# Designing a Minibinder Against Ribosomal Protein bS18-Alanine N-Acetyltransferase

The target is [ribosomal protein bS18]-alanine N-acetyltransferase, and the binder is a 93-residue helical minibinder.

Target sequence: MTMDDVPAVEALERRLFPVDAWPMQMFFDELSQTDTRRYLVAEAAGSVVAYAGLMCIEPIADIQTIAVVPEFEGKGIGSALLTELIEEARRRKAADVLLEVRRDNPRAQELYTRFGFEQIHVRPRYYRDGVDALIMRLQLDLPEGGGTAV

Starting binder, the first reference: QEESLKEKLIKLFMDYFDKIKDKGEDFDSAAQQFLKKFDKLYREFVKEYRNSKDSGDPDEREKALLQIIEFILASRDLMRELYRMYREMQELR

Structure prediction before any mutation:
Amino acid sequence: MTMDDVPAVEALERRLFPVDAWPMQMFFDELSQTDTRRYLVAEAAGSVVAYAGLMCIEPIADIQTIAVVPEFEGKGIGSALLTELIEEARRRKAADVLLEVRRDNPRAQELYTRFGFEQIHVRPRYYRDGVDALIMRLQLDLPEGGGTAV
Amino acid sequence: QEESLKEKLIKLFMDYFDKIKDKGEDFDSAAQQFLKKFDKLYREFVKEYRNSKDSGDPDEREKALLQIIEFILASRDLMRELYRMYREMQELR
């Protein structure tokens, strides 16, 4: 994602997240913090059809956003973006990748489960429309020495 | 040092909001400074998690991870509200 992509991305953001949409300035702020952020777009026929973003401060990474326009769902675009963000988290030496997903979004939950994400927490009524957020974690590095998985 | 992560974030946000009101700084500049201080504070809590991971105590690691999660959730709530307020102010022009 470049600064020139932001108007198109923000237009999609308002369409896809009408209650919780990020304003254009938030995308500009994220892109300016290249030491801790990585943002991607996917294009089809010169149009942005998906975007995603990662924040990583070793050893924790967090998927800030990931979205695919409905017309382009089921084409592996979401999987491709998620794969690249996880590889970026590995390059930045993350031990854990965190994300939030709506309880009412089973499609995204199934995608994350296939990548090895596990639900570790629920934030009740986190979204402005009263939907719960499921907090999911992918462990890239298992506990050292005496720290076995619980 | 005993303050919750959420209380620290709220205090940091309120300090920047007062700076906008009292010193006439534009909202975008104050928001950018706030984001940079969030990153610095986040790095402190991530360092604390890293130290607990090195201890080899699974209970300490879990506790530290839950603090990181609370920070992420609280900061997103505050950031959405901050930019929502800003967007509403722009529309009232």
């Amino acid at each position: 994602m470049t600064m020139d992509d932001v108007p198109a991305v923000e237009a999609l953001e308002r369409r896809l997240f009408p209650v919780d949409a990020w304003p254009m300035q938030m995308f500009f702020d994220e892109l300016s913090q290249t030491d801790t952020r990585r943002y991607l777009v996917a294009e089809a026929a010169g149009s942005v059809v998906a975007y995603a973003g990662l924040m990583c401060i070793e050893p924790i990474a967090d998927i800030q956003t990931i979205a695919v326009v409905p017309e382009f769902e089921g084409k592996g675009i979401g999987s491709a973006l998620l794969t690249e963000l996880i590889e970026e988290a590995r390059r930045r030496k993350a031990a854990d990748v965190l994300l939030e997903v709506r309880r009412d979004n089973p499609r995204a939950q199934e995608l994350y489960t296939r990548f090895g994400f596990e639900q570790i927490h629920v934030r009740p009524r986190y979204y402005r429309d009263g939907v719960d957020a499921l907090i999911m974690r992918l462990q890239l590095d298992l506990p050292e020495g005496g720290g076995t998985a619980v | 040092q005993e303050e919750s992560l959420k209380e620290k974030l709220i205090k940091l946000f309120m300090d920047y909001f007062d700076k906008i009101k009292d010193k006439g700084e534009d909202f975008d500049s104050a928001a950018q400074q706030f984001l940079k201080k969030f990153d610095k504070l986040y790095r402190e809590f991530v360092k604390e998690y890293r130290n607990s991971k090195d201890s080899g105590d699974p209970d300490e690691r879990e506790k530290a991870l839950l603090q990181i999660i609370e920070f992420i959730l609280a900061s997103r709530d505050l950031m959405r509200e901050l930019y929502r307020m800003y967007r509403e102010m722009q529309e009232l022009r």

Every structure and every binding change described here was computed by a model that scores predicted interfaces; none was measured.

## Y49D and R61I

The first design changed two binder residues. Y49, on helix 2, lay against the target's P59 and I60 and hydrogen-bonded to the target's D96. Y49D replaced that aromatic ring with a short, negatively charged side chain. R61, on helix 3, had no steady target contact, and R61I exchanged its positive charge for a greasy branched side chain.

The pair was predicted to impair binding, so the reference stayed as it was. The model could no longer place either new residue with confidence. A likely reason is that aspartate gives up the tyrosine's ring and brings a negative charge towards D96, which is itself negative. Because the edits were made together, R61I may also have contributed.

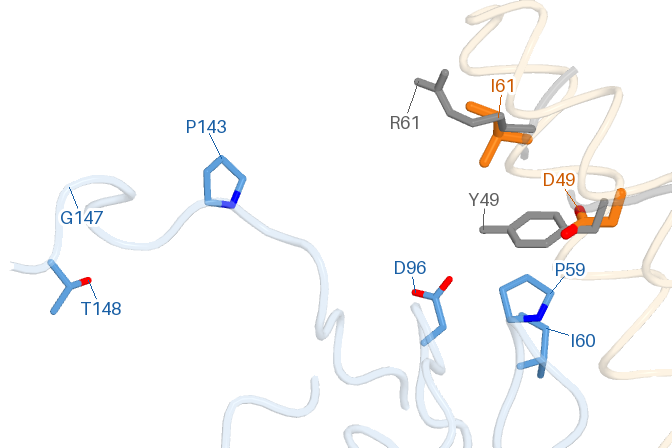
Close-up of Y49D and R61I, with the old side chains in gray, the new ones in orange and target residues, including P59, I60 and D96, in blue. Only one of the repeated predictions is pictured each time, with dashes for its possible hydrogen bonds; some don't hold up in repeat predictions, and the text doesn't count them.

## L65W

L65 sits on helix 3 of the binder, where it packed against the target's R137. L65W put a much larger aromatic side chain in its place, and it was the only edit in this design.

By the score, the design was inferior to the reference and was set aside. W65 reached more of the target, touching I60, D96 and L98, but the contact with R137 was gone. The indole was probably too bulky for a space that suited leucine. Counting neighbors would have given the wrong forecast here.

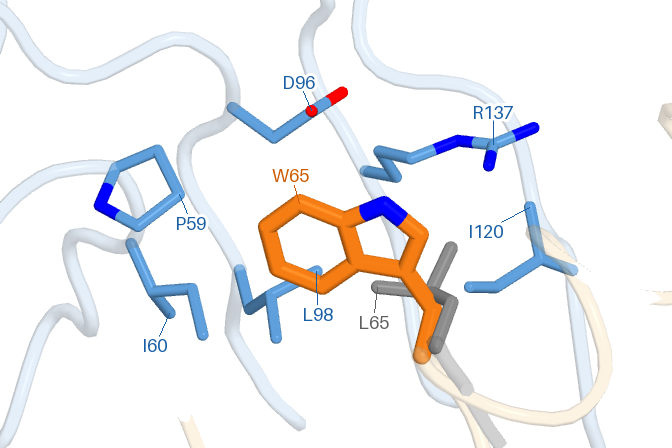
Close-up of L65W with the target's I60, D96, L98 and R137 among the residues drawn.

## G56N

G56 lies in the loop between helices 2 and 3 and had no steady contact with the target. G56N added a small polar side chain there.

The score hardly moved, and the reference was kept. N56 found no steady target contact either. Elsewhere, the binder's E70 now packed on the target's R123, and the binder's R76 on the target's Q64, but these small shifts brought no predicted gain. A residue facing away from the target has little direct means of changing the interface.

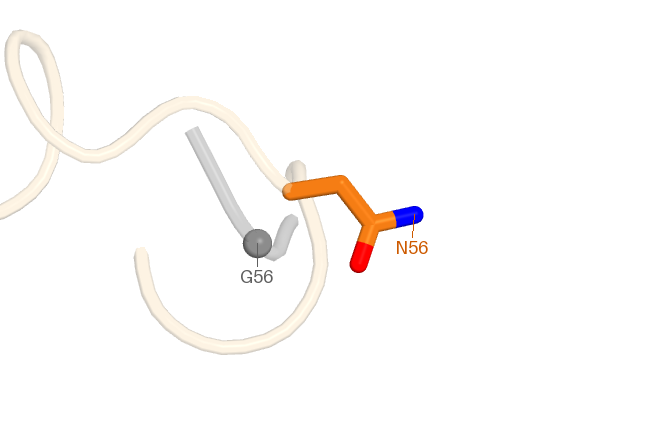
Close-up of G56N, with the old binder laid onto the new pose and no target residue close enough to be drawn.

## K37D and R87E

Both of these edits reversed a charge, from positive to negative. K37 is on helix 2 and R87 is near the end of helix 3, and neither had a steady target contact in the reference.

The modelled interface neither improved nor deteriorated to any real degree, and the edits were not carried forward. D37 remained without a partner. E87 did form a salt bridge with the target's R14 and packed on its P23, while the binder's R50 settled against the target's P59. The opposite charges of E87 and R14 explain the new pairing, but not why it earned so little. One possibility is that a salt bridge at the edge of an interface, open to water, adds only modestly.

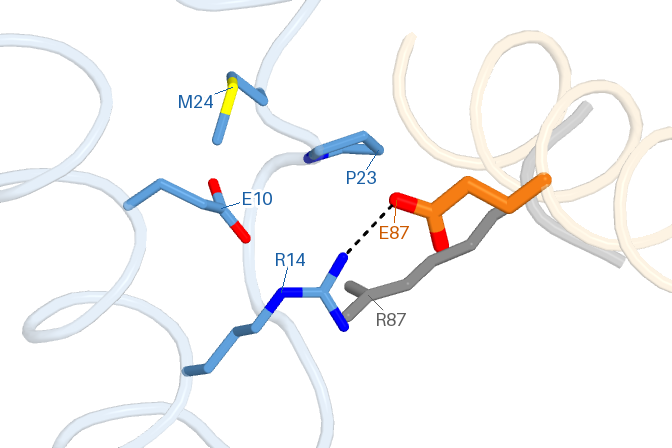
Close-up of R87E with the target's R14 and P23 among the residues drawn.

## D28T and Q32N

Both edits were on helix 2. D28 had no steady target contact, and D28T removed its charge. Q32 hydrogen-bonded to the target's D29, and Q32N kept the same amide group on a shorter side chain.

This design, too, was computed to be about level with the reference, which remained in place. T28 made no steady contact. N32 lost the hydrogen bond to D29, plausibly because its side chain was too short to reach. The binder's R76 gained packing on the target's Q64. In this pairing at least, the lost hydrogen bond carried no visible penalty.

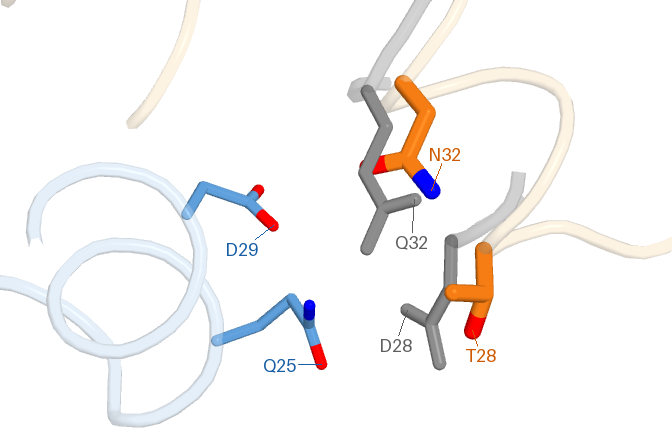
Close-up of D28T and Q32N with the target's Q25 and D29.

## L35R and R50T

Two more helix 2 positions changed. L35 packed on the target's D29, an awkward match of a greasy side chain with a charged one, and L35R made it long and positive. R50 only grazed the target's E58 and P59, and R50T replaced it with a small, uncharged side chain.

The design was predicted to improve binding, and both edits were carried into a new reference. R35 now lay along the target's Q33, and T50 kept only a light touch on P59. The binder's I72 also gained packing on the target's M55, and its R76 on the target's M26. Arginine probably suits this polar, partly acidic patch better than leucine does, although no salt bridge to D29 appeared in this pose. The two edits were never separated, so the gain belongs to the pair.

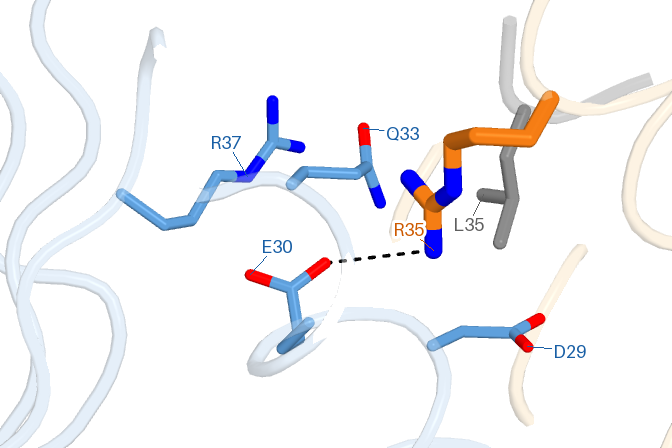
Close-up of L35R with the target's D29, E30, Q33 and R37.

## R80L and Y83R

These edits fell near the end of helix 3. R80 made a salt bridge with the target's D20, hydrogen-bonded to that residue's backbone and packed on W22 and M26, though it also sat near the like-charged R128. R80L removed the charge. Y83 packed on the target's P23, Q25, M26 and D29 and hydrogen-bonded to D29. Y83R replaced its ring with a flexible, charged chain.

The modelled interface deteriorated, and the reference was retained. L80 touched only D20, and R83 only P23. The binder's R84 gained packing on the target's R128, while its R76 lost M26. The likely cause is the loss of both polar pairing and broad packing, but the design can't say which edit cost more.

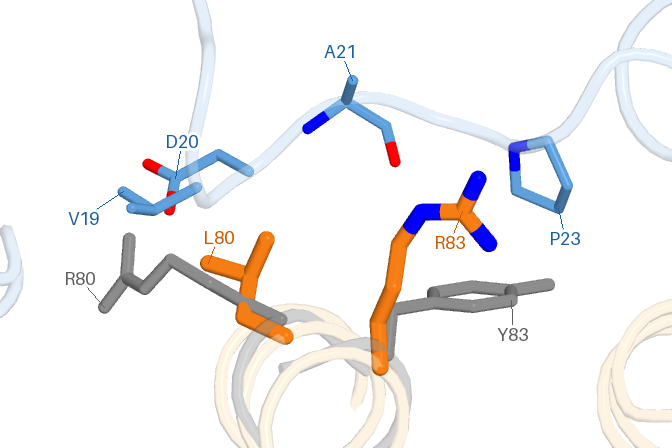
Close-up of R80L and Y83R, with the old binder laid onto the new pose and the target's D20, A21 and P23 among the residues drawn.

## V46L and R76K

V46, on helix 2, packed on the target's P59, and V46L lengthened it slightly. R76, on helix 3, formed salt bridges with the target's D62 and E100, hydrogen-bonded to Q64 and packed on M26. R76K kept the positive charge on a slimmer side chain.

The score stayed essentially flat, and neither edit was kept. L46 touched I57 and I60 as well as P59. K76 held both salt bridges but lost the hydrogen bond to Q64 and the packing on M26. Away from the edits, the binder's I69 packed on I120 and its E70 hydrogen-bonded to H121. Retaining the positive charge between two acids may be what mattered most at 76, though an effect of V46L could be hidden in the total.

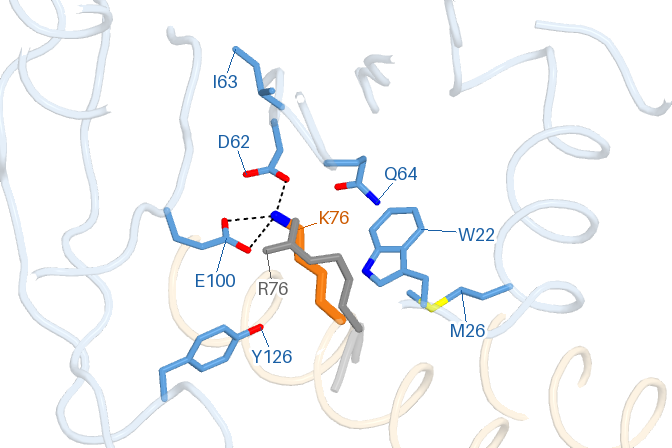
Close-up of R76K with the target's M26, D62, Q64 and E100 among the residues drawn.

## D39E and S75A

D39, on helix 2, and S75, on helix 3, both lacked steady target contacts. D39E lengthened an acidic side chain by one carbon, and S75A removed a hydroxyl.

No meaningful change was predicted, and the reference carried on. E39 brushed the target's I57, and A75 touched nothing steadily. Small edits at positions that do little at the interface gave the score little to respond to.

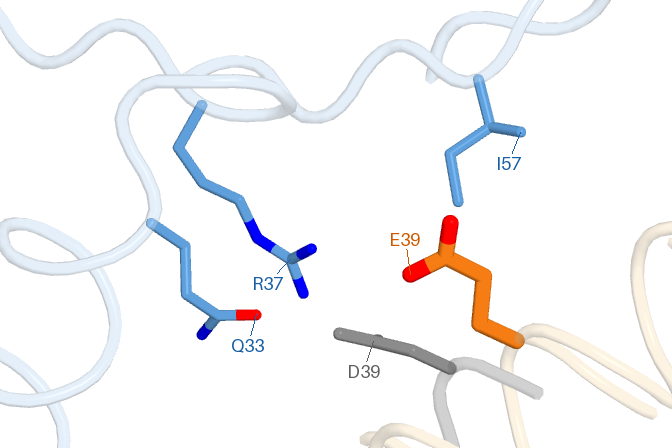
Close-up of D39E with the target's Q33, R37 and I57.

## A31M

A31, on helix 2, lightly touched the target's D29. A31M offered a long, flexible, hydrophobic side chain, tested alone.

The result was a near tie, so the reference was unchanged. M31 had no steady contact with the target, while the binder's R76 gained packing on the target's W22. A greasy chain has little to gain beside a charged residue such as D29, which may be why the extra length went unused.

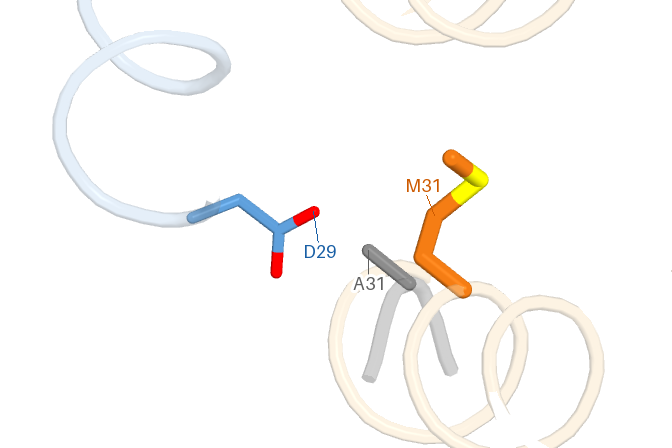
Close-up of A31M with the target's D29.

## Y42L and R76K

R76K returned, this time with Y42L. Y42, on helix 2, packed on the target's I57, and leucine swapped its ring for a smaller aliphatic group. R76 had the same salt bridges to D62 and E100, hydrogen bond to Q64 and packing on M26 as before.

Once again the design scored about even with the reference and was not adopted. L42 packed on both M55 and I57. K76 kept its two salt bridges and packed on Q64. The target surface near 42 is hydrophobic, so leucine is a reasonable substitute there. At 76, lysine again proved tolerable in company with another edit.

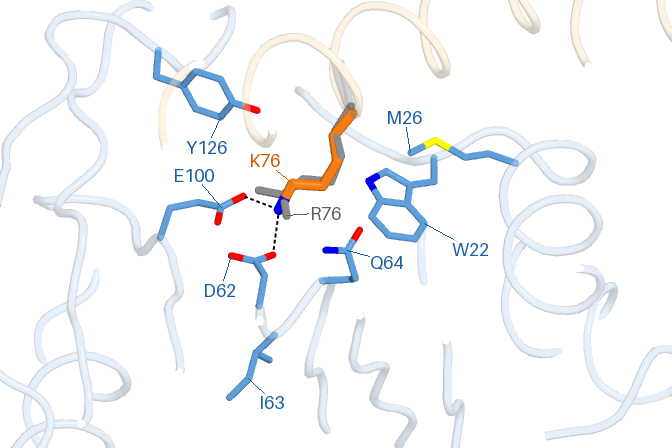
Close-up of R76K with the target's M26, D62, Q64 and E100 among the residues drawn.

## E62I and R80K

E62, near the start of helix 3, had no steady target contact, and E62I turned an acid into a hydrophobic residue. R80 still had its salt bridge and backbone hydrogen bond to the target's D20, its packing on W22 and M26, and its unfavorable neighbor R128. R80K kept the charge but changed the side chain's shape.

This design was computed to be favorable and became the reference, with both edits retained. I62 packed on the target's I120 and R137. K80 gave up the salt bridge to D20 but packed on W22, P23 and M26. The binder's unchanged R61 now formed a salt bridge with the target's D96 and hydrogen-bonded to the backbone of A95, despite sitting near the like-charged R137. New hydrophobic contact at 62 is a plausible source of the gain, but the edits were not tested apart.

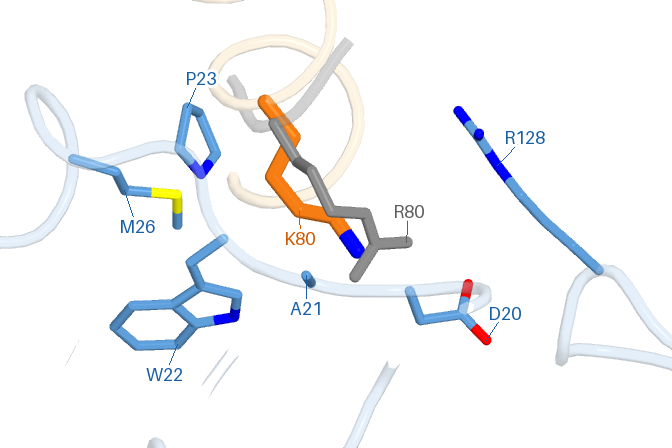
Close-up of R80K with the target's D20, W22, P23 and M26 among the residues drawn.

## I72L

I72, on helix 3, packed on the target's M55 and D62. I72L kept the same atoms in number and kind and only moved the branch point of the side chain.

The edit was superior by the score, and L72 joined the reference. It touched the same two target residues as before, while the binder's R35 gained a hydrogen bond to the target's S32. As a lone edit, I72L can be credited with the predicted gain, but the contacts don't clearly show how it arose.

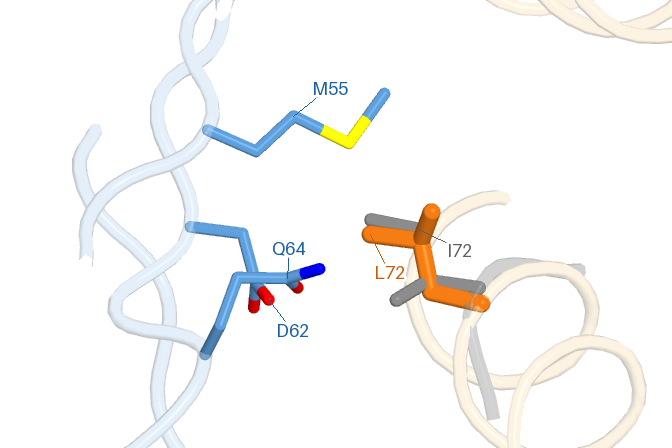
Close-up of I72L with the target's M55, D62 and Q64.

## L65F

Position 65 came up again. In the current reference, L65 packed on the target's D96, L98 and R137. L65F introduced an aromatic ring, smaller than tryptophan's.

The predicted loss was large, and the reference kept its leucine. F65 held all three contacts and added I120, yet the surroundings suffered: R35 lost its hydrogen bond to S32, Y42 its packing on M55, and Y49 its packing on P59. Only V46 gained, against P59. The ring probably needed more room than this site offers, shifting the binder's fit elsewhere.

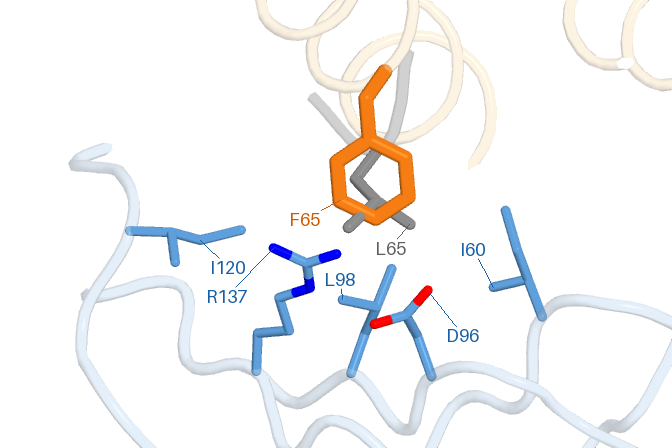
Close-up of L65F with the target's D96, L98, I120 and R137 among the residues drawn.

## M79S

M79, on helix 3, packed on the target's M26. M79S replaced its long hydrophobic side chain with a small polar one.

Binding was predicted to be impaired, and the edit was dropped. S79 still touched M26, but a short hydroxyl-bearing side chain can cover much less of a greasy neighbor than methionine can, which probably accounts for the loss.

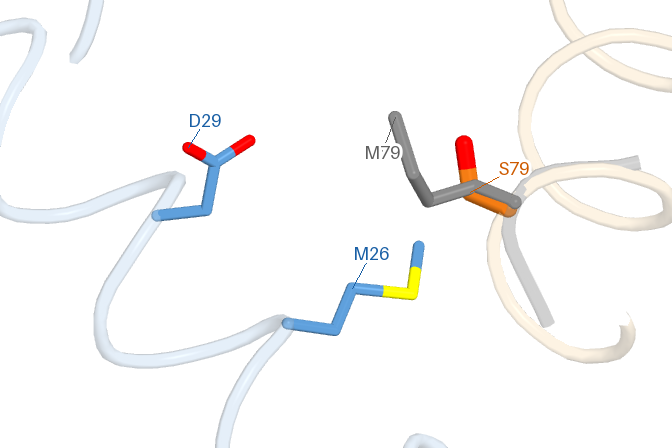
Close-up of M79S with the target's M26 and D29.

## The Final Design

The best design combined L35R, R50T, E62I, R80K and I72L. It was computed to be far better than the starting binder, with a confidently predicted interface. In its final pose, R35 formed a salt bridge with the target's D29, and R61 bridged to both D96 and D141.

Final binder: QEESLKEKLIKLFMDYFDKIKDKGEDFDSAAQQFRKKFDKLYREFVKEYTNSKDSGDPDERIKALLQIIEFLLASRDLMKELYRMYREMQELR

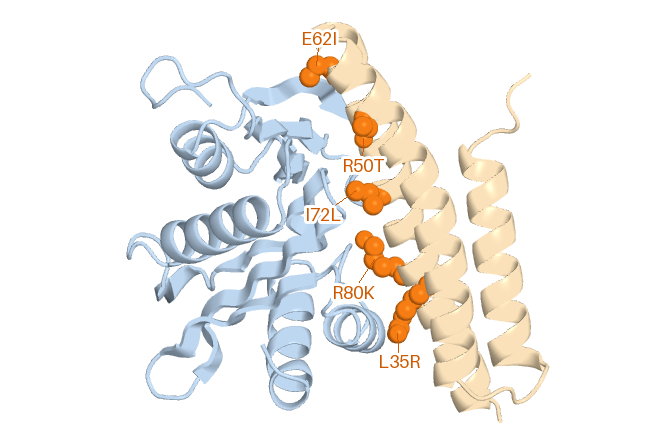
The whole final complex, with the target in pale blue, the binder in pale orange and the side chains that differ from the start shown as orange spheres.

## What This Target Wants from a Binder

The predictions favor a hydrophobic core on helix 3 with carefully sized side chains. Leucine is preferred at 65, where both larger aromatics did worse, and at 72, where it beat isoleucine. Methionine at 79 covers the target's M26 better than serine does. Isoleucine at 62 looks useful against I120 and R137, though it was tested only with R80K. On helix 2, 42 and 46 face hydrophobic target residues and seem to tolerate modest changes in shape.

Around that core, positive charge suits the target's acids. Position 76 wants arginine or lysine between D62 and E100. Arginine at 35 suits the area around D29 and S32, with the caution that it arrived alongside R50T. Lysine served well at 80, while leucine appeared only in a losing pair. Tyrosines at 49 and 83 combine ring packing with a hydrogen bond, and the designs that replaced them, each with a second edit, fared worse.

What to avoid, then, is an oversized ring at 65, a small polar residue at 79 and, more tentatively, an acid at 49 beside D96. Edits at positions with little or no target contact, such as 31, 39, 56 and 75, were predicted to change little. New contacts are not a reliable guide on their own: both aromatics at 65 gained neighbors and still lost ground.